Engineer: The target is an HTH marR-type domain-containing protein from Sphingomonadaceae: MAAADALAPKLGRLQRMTEAAIRDAGDSGLTADEVAARLKMDRWSVQPRTSELRRKGIIRDSGQRRPNITGKAAIVWIAAPAEQPAS

The starting binder is a nanobody, numbered sequentially: EVQLVESGGGVVQPGGSLRLSCAASGSTSNIIYMAWYRQAPGKQRELVALIFINDARSSADSVKGRFTISRVNAKDTVYLQMNSLRPEDTALYYCYMLQLGPGRSVEYWGQGTLVTVSS

Predicted structure:
């Protein structure tokens, strides 16, 4: 509640920075760890932002995989197509 | 364009050490990560170690504790310190760079440097 409210502006900015980094990567995309490295942030600051952006339909799984910091295959994120319905 | 030039390969006895170097030249901005891969005859190329632009790094399980990737602050040279070498480490070792380009990433591969571990 109060703690979540105090964090909201910071998380919103982190989410926008994460989205921007992924959009700048174009079709090549970025994994969460690649975003974190580029933004000079901890991976755990970025990882939740990718989940939030995915749920919002702002980014999507490219189908490609690249190694994360543990060496395991990670999702390569790309910007989602502009699918906002005009209804 | 980026060129990657590996050096430091050679023949070494089991238990020995080698240090591989990879010098990058050309337009080296916007690096996503650099890595070492290896390929033994008849096998698929495999990741050995990687290092991100923020110096976060790891090594594959098969070489963990024996191989360490590092980078100079200029980010144009990476190293692979290879200790406690075994015959199964015999392979052609490639330097790799993933660079963010306009609209798409670009992969660069070195020519490879041969490491032979034999008595």

Analyst: All structures and binding outcomes here are computed predictions, not measurements.

Engineer: The binder's Gly103, in CDR3, shares a backbone hydrogen bond with target Asp27. Would ordering Gly103→His give me a better binder?

Analyst: Yes, a better one is predicted, and it becomes the current lead. His103 only grazes target Asp27 and Ser28, so the contacts don't explain the gain.

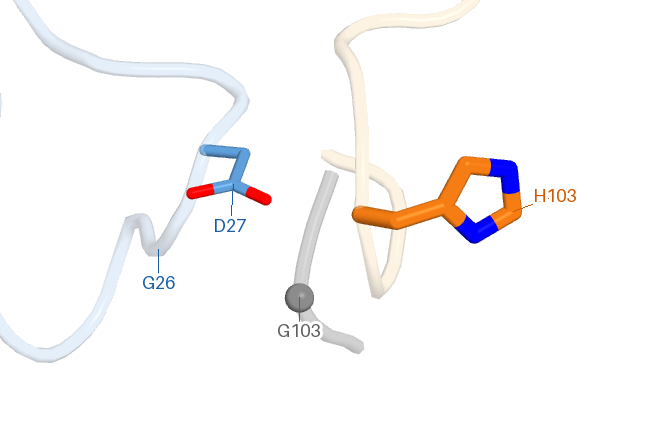
Gly103→His, with the old residue gray, the new orange, and target Gly26 and Asp27 blue. These views use one predicted model apiece and draw its polar contacts as dashes; the text counts only contacts that most of the models share.

Engineer: In CDR2, Phe52 rests against target Asp33, Glu34, Ala37, Asn68 and Ile69. Does Phe52→Tyr compromise recognition?

Analyst: No, predicted recognition is essentially unaffected, and the current lead stays. Tyrosine keeps those contacts except Asn68, suggesting either aromatic ring fits.

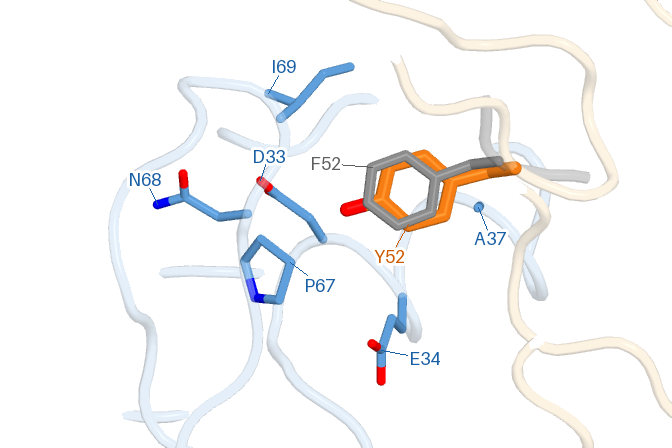
Phe52→Tyr beside target Asp33, Glu34, Ala37 and Ile69.

Engineer: In CDR1, Asn30 brushes target Arg38 and Tyr33 meets target Pro67, while CDR3's Arg104 backbone bonds to target Ser28. Would Asn30→Asp, Tyr33→His and Arg104→Phe change binding?

Analyst: Yes, it is predicted to weaken. Asp30 forms a salt bridge with target Arg38, His33 hydrogen-bonds to target Glu34, and the backbone bond survives. Losing tyrosine's packing against proline may outweigh these polar gains.

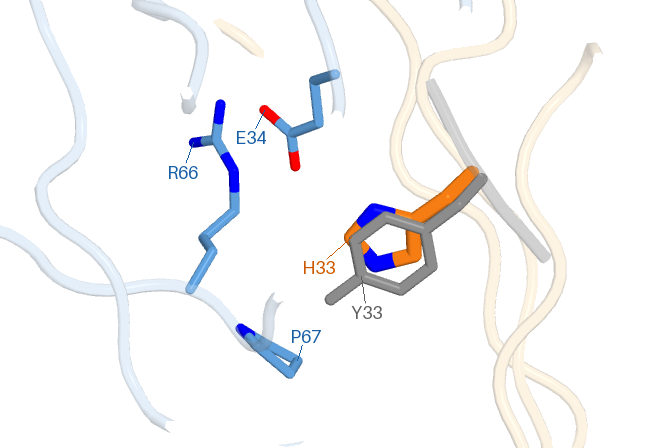
Tyr33→His beside target Glu34, Arg66 and Pro67.

Engineer: Asn54 contacts target Ala37, Arg57 skims target Ile69, and Leu100 meets target Ala25. Is binding lower or higher after Asn54→Arg, Arg57→Met and Leu100→Ile?

Analyst: Far lower, as modelled. Ile100 adds target Leu30 and Met57 remains peripheral, but Arg54 finds no stable partner and binder Ile53 leaves target Ala37. A long, charged side chain may suit that helix poorly, though no mutation is isolated.

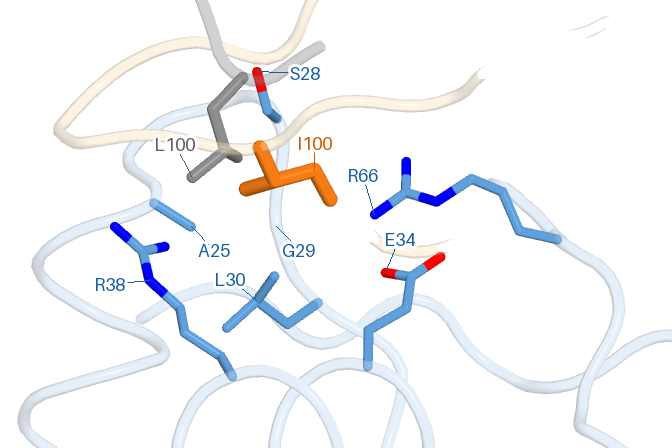
Leu100→Ile beside target Ala25 and Leu30.

Engineer: Ser105 hydrogen-bonds through its backbone to target Ser28. Would Ser105→Val give me a better binder?

Analyst: No, an equivalent one is predicted, so it isn't kept. Valine adds packing against Ser28 and retains the bond, which presumably needs no serine hydroxyl.

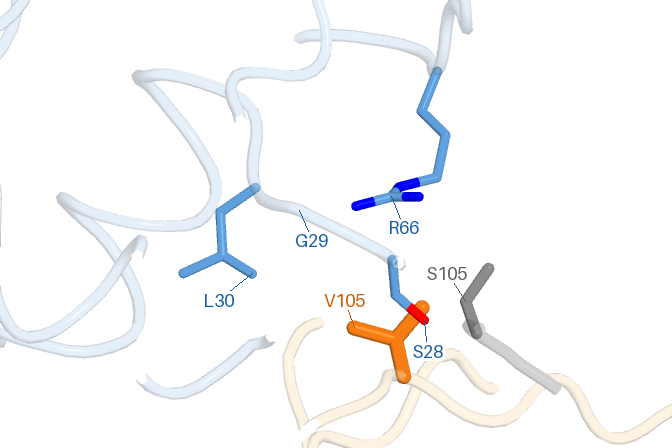
Ser105→Val beside target Ser28 and Arg66.

Engineer: Ile32 lies against target Glu34, Leu50 against target Pro67, and Gly101 grazes target Ser28. Do Ile32→Tyr, Leu50→Tyr and Gly101→His compromise recognition?

Analyst: Yes, severely, in the prediction. No reliable binding arrangement emerges, so new contacts can't be read. The added rings may crowd the interface.

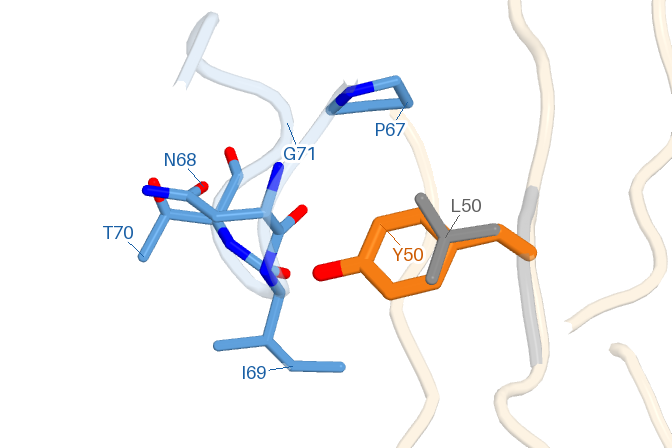
Leu50→Tyr, laid onto the earlier design's pose, near target Pro67 and Ile69.

Engineer: Besides Leu50 on target Pro67, Ile53 contacts target Ala37 and Arg38, and Leu98 target Arg66. Would Leu50→Ile, Ile53→Pro and Leu98→Val make it bind differently?

Analyst: No, essentially no differently by prediction, and the current lead stands. Ile50 holds its contact, while Pro53 and Val98 loosen theirs. New packing of binder Tyr33 on target Arg66 and binder Leu47 on target Gly71 may compensate.

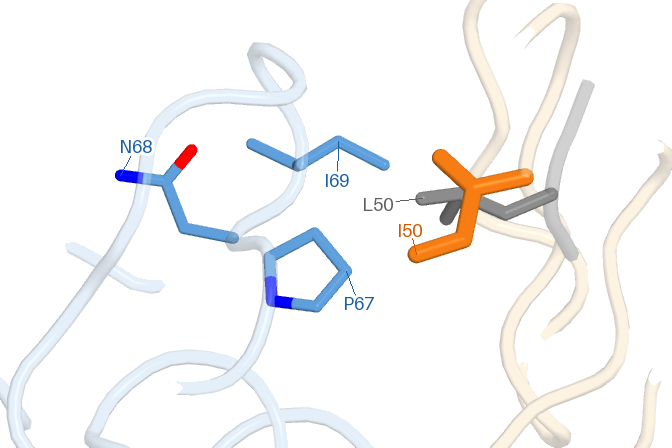
Leu50→Ile beside target Pro67, Asn68 and Ile69.

Engineer: Asn54 meets target Ala37, His103 brushes target Asp27 and Ser28, and Arg104's backbone bonds to that serine. Is binding lower or higher after Asn54→Met, His103→Arg and Arg104→Ser?

Analyst: Predicted binding is lower. Met54 reaches target Lys40 and the CDR3 contacts persist, but binder Phe52 loses target Asn68 and binder Ile53 loses target Ala37. CDR2 may sit less snugly.

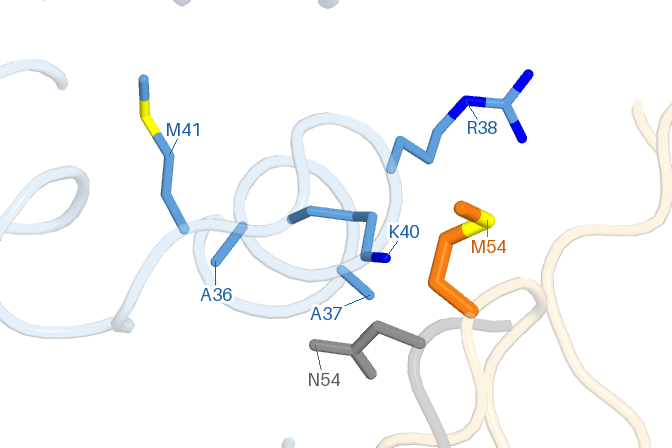
Asn54→Met beside target Ala37 and Lys40.

Engineer: Leu50, Leu100 and Arg104 engage target Pro67, Ala25 and Ser28, respectively. Would ordering Leu50→Arg, Leu100→Gly and Arg104→Lys get me a better binder?

Analyst: No, a far worse one is expected, with no dependable placement on the target. Burying a charge beside proline and stripping a nonpolar side chain from CDR3 are both plausible causes.

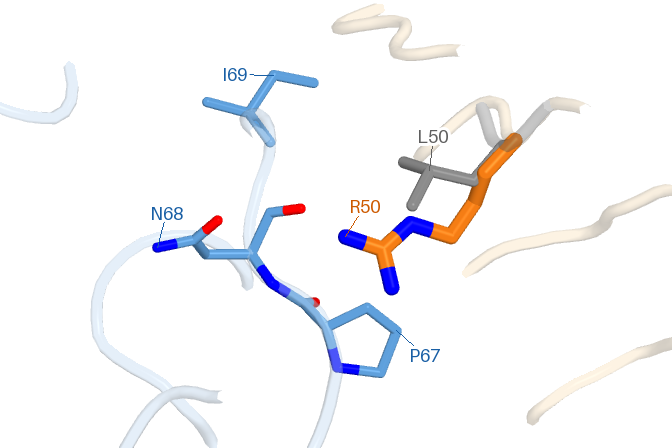
Leu50→Arg, laid onto the earlier design's pose, near target Pro67 and Ile69.

Engineer: Ala56 in CDR2 just reaches target Ile69. Does Ala56→Tyr compromise recognition?

Analyst: Yes, predicted recognition suffers. Tyrosine lies against Ile69 and hydrogen-bonds to target Asp42, so contacts alone don't explain it. Perhaps accommodating the ring, or displacing water from aspartate, costs more than it returns.

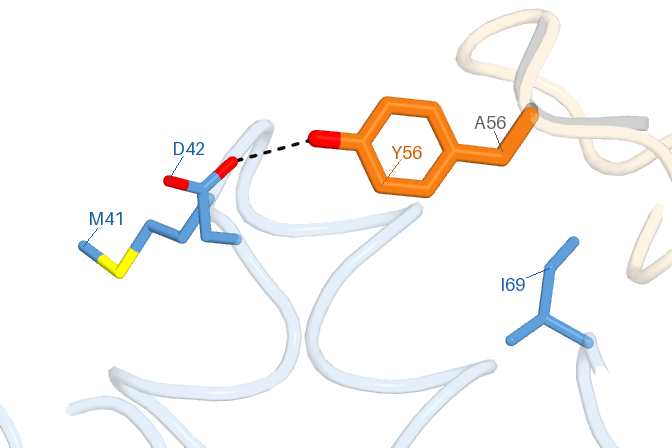
Ala56→Tyr beside target Met41, Asp42 and Ile69.

Engineer: Ile31 skims target Arg38, Asn54 contacts target Ala37, and Gly101 grazes target Ser28. Would Ile31→Leu, Asn54→Tyr and Gly101→Tyr alter binding?

Analyst: Yes, it is modelled as much weaker. Tyr54 adds target Lys40 and Tyr101's backbone bonds to target Ser28, but Leu31 has no lasting contact. Binder Leu50, Ile53 and Leu98 lose target Pro67, Ala37 and Arg66, respectively, suggesting the added bulk disrupts existing packing.

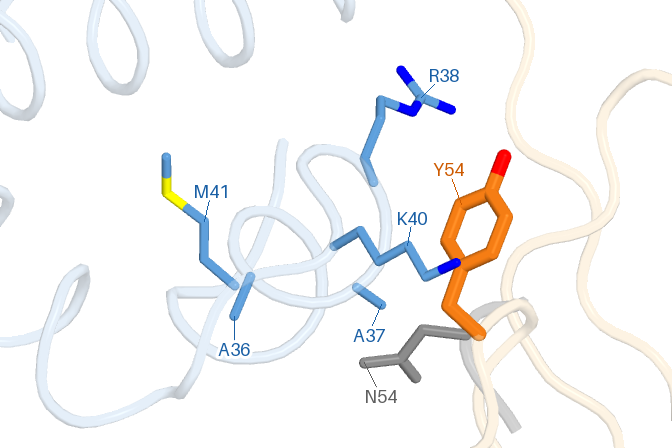
Asn54→Tyr beside target Ala37 and Lys40.

Engineer: Phe52 spans the target from the Asp33 helix to Ile69, Arg57 brushes that isoleucine, and Ser105 bonds to target Ser28. Is binding lower or higher after Phe52→Asp, Arg57→Trp and Ser105→Ala?

Analyst: Lower, as computed. Asp52 retains only target Ala37, Trp57 stays marginal, and Ala105 keeps the backbone bond. A likely cost is trading a broad ring for a negative charge near target Asp33 and Glu34.

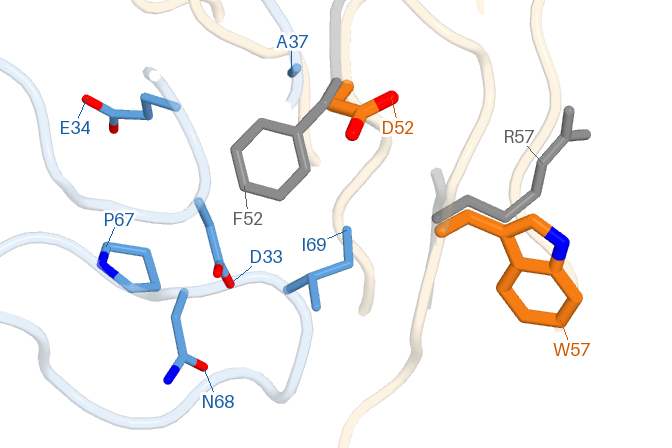
Phe52→Asp and Arg57→Trp with target Asp33, Glu34, Ala37 and Ile69.

Engineer: Ser58 hydrogen-bonds to target Ile69's backbone, Leu98 meets target Arg66, and Ser105 bonds to target Ser28. Would Ser58→Thr, Leu98→Phe and Ser105→Thr give me a better binder?

Analyst: No, a worse one is predicted. Both threonines keep the bonds and add packing, and Phe98 also reaches target Glu34. However, binder Tyr33 loses target Pro67, which may matter more.

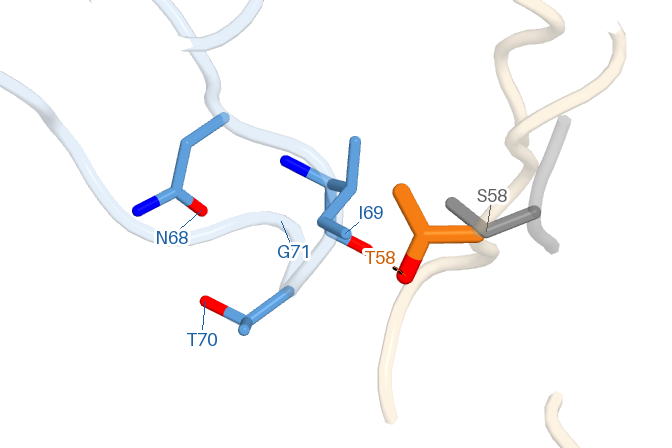
Ser58→Thr beside target Ile69, Thr70 and Gly71.

Engineer: Ile31 grazes target Arg38, Ile53 rests on target Ala37 and Arg38, and Leu100 on target Ala25. Do Ile31→Glu, Ile53→Met and Leu100→Phe compromise recognition?

Analyst: Yes, predicted recognition falls sharply. Phe100 shifts to target Leu30 and Arg38, while Glu31 and Met53 find no stable partners. Binder Leu50 slips from target Pro67 to Ile69 and binder Phe52 loses target Asn68, so disturbed CDR2 packing may be responsible.

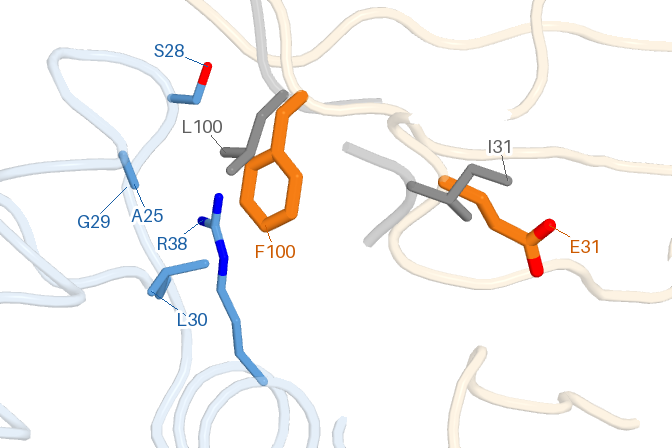
Leu100→Phe and Ile31→Glu with target Ala25, Leu30 and Arg38.

Engineer: Leu100 contacts target Ala25, His103 skims target Asp27 and Ser28, and Ser105 bonds to target Ser28. Would Leu100→Phe, His103→Phe and Ser105→Val make it bind differently?

Analyst: Yes, more strongly by prediction, and this becomes the current lead. Phe100 lies against target Leu30 and Arg38, Phe103 shares a backbone hydrogen bond with target Asp24, and Val105 adds packing on target Ser28. Binder Ser58 gains target Thr70 and Gly71, although CDR2 releases target Ala37.

A ring plausibly suits leucine and arginine's hydrocarbon stem, but credit belongs to the combination: Val105 alone is neutral, and Phe100 also appears in the much poorer previous trial.

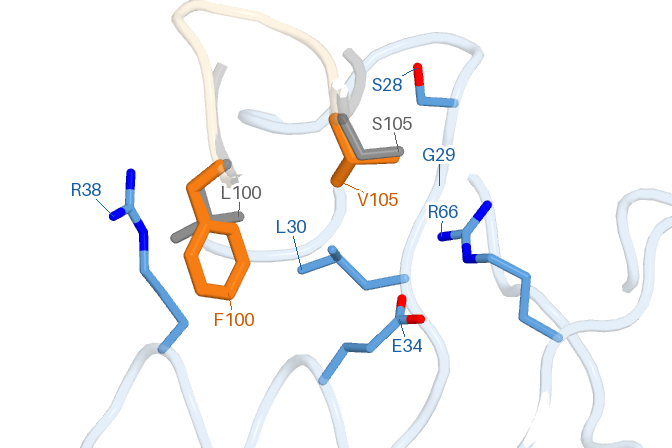
Leu100→Phe and Ser105→Val, with the old binder laid onto the new pose, near target Ser28, Leu30 and Arg38.

Engineer: Val105 nestles against target Ser28 and bonds to it through the backbone. Is binding lower or higher after Val105→Ile?

Analyst: Lower, in the prediction. Isoleucine keeps both interactions and reaches target Arg66, so the contacts offer no clear cause. Space may be tight.

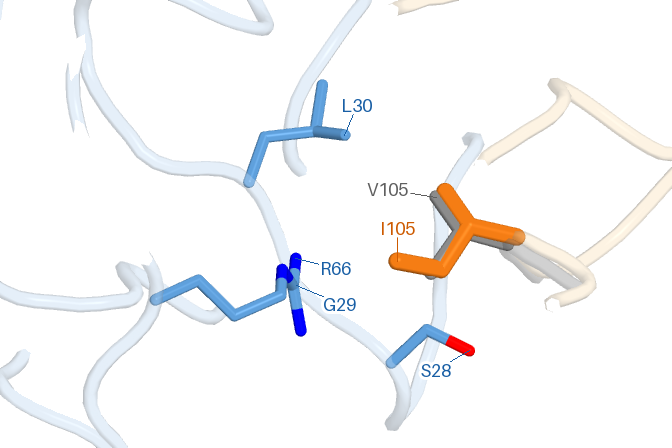
Val105→Ile beside target Ser28 and Arg66.

Engineer: Which design is best overall?

Analyst: The current lead, predicted to bind far better than the start, with a confidently modelled interface. It carries Leu100→Phe, Gly103→Phe and Ser105→Val: EVQLVESGGGVVQPGGSLRLSCAASGSTSNIIYMAWYRQAPGKQRELVALIFINDARSSADSVKGRFTISRVNAKDTVYLQMNSLRPEDTALYYCYMLQFGPFRVVEYWGQGTLVTVSS

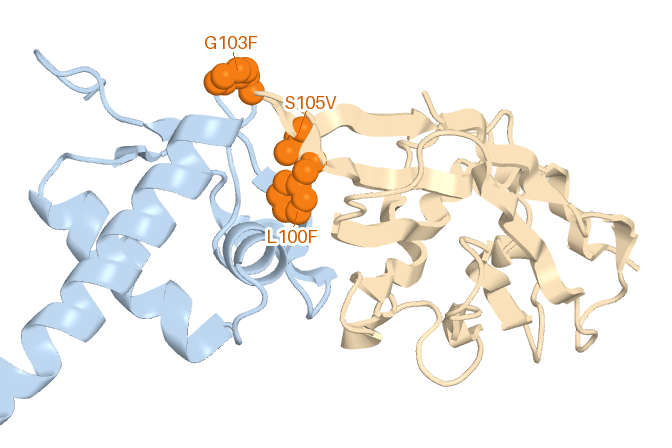
The final complex, with the target pale blue, the binder pale orange, and side chains that differ from the start as orange spheres.

Engineer: What does this target want from a binder?

Analyst: The predictions favor nonpolar packing around target Pro67, supplied by binder Tyr33, framework Leu47, and leucine or isoleucine at 50. In CDR2 they favor an aromatic ring at 52, a small residue at 56, and Ser58 bonding to the target backbone from Ile69 to Gly71. Binder Ile32 and Leu98 add packing on target Glu34 and Arg66, respectively.

In CDR3 they favor Phe100, Phe103 and Val105 together, covering target Leu30 and Arg38 and making backbone bonds to target Asp24 and Ser28.

They disfavor binder Tyr56 and Ile105. Less certainly, since these come in combinations, they disfavor bulk or charge at 50, aspartate at 52, and large residues at 54. Added contacts, even a salt bridge, bring no predicted gain in any trial where packing on target Pro67 is lost.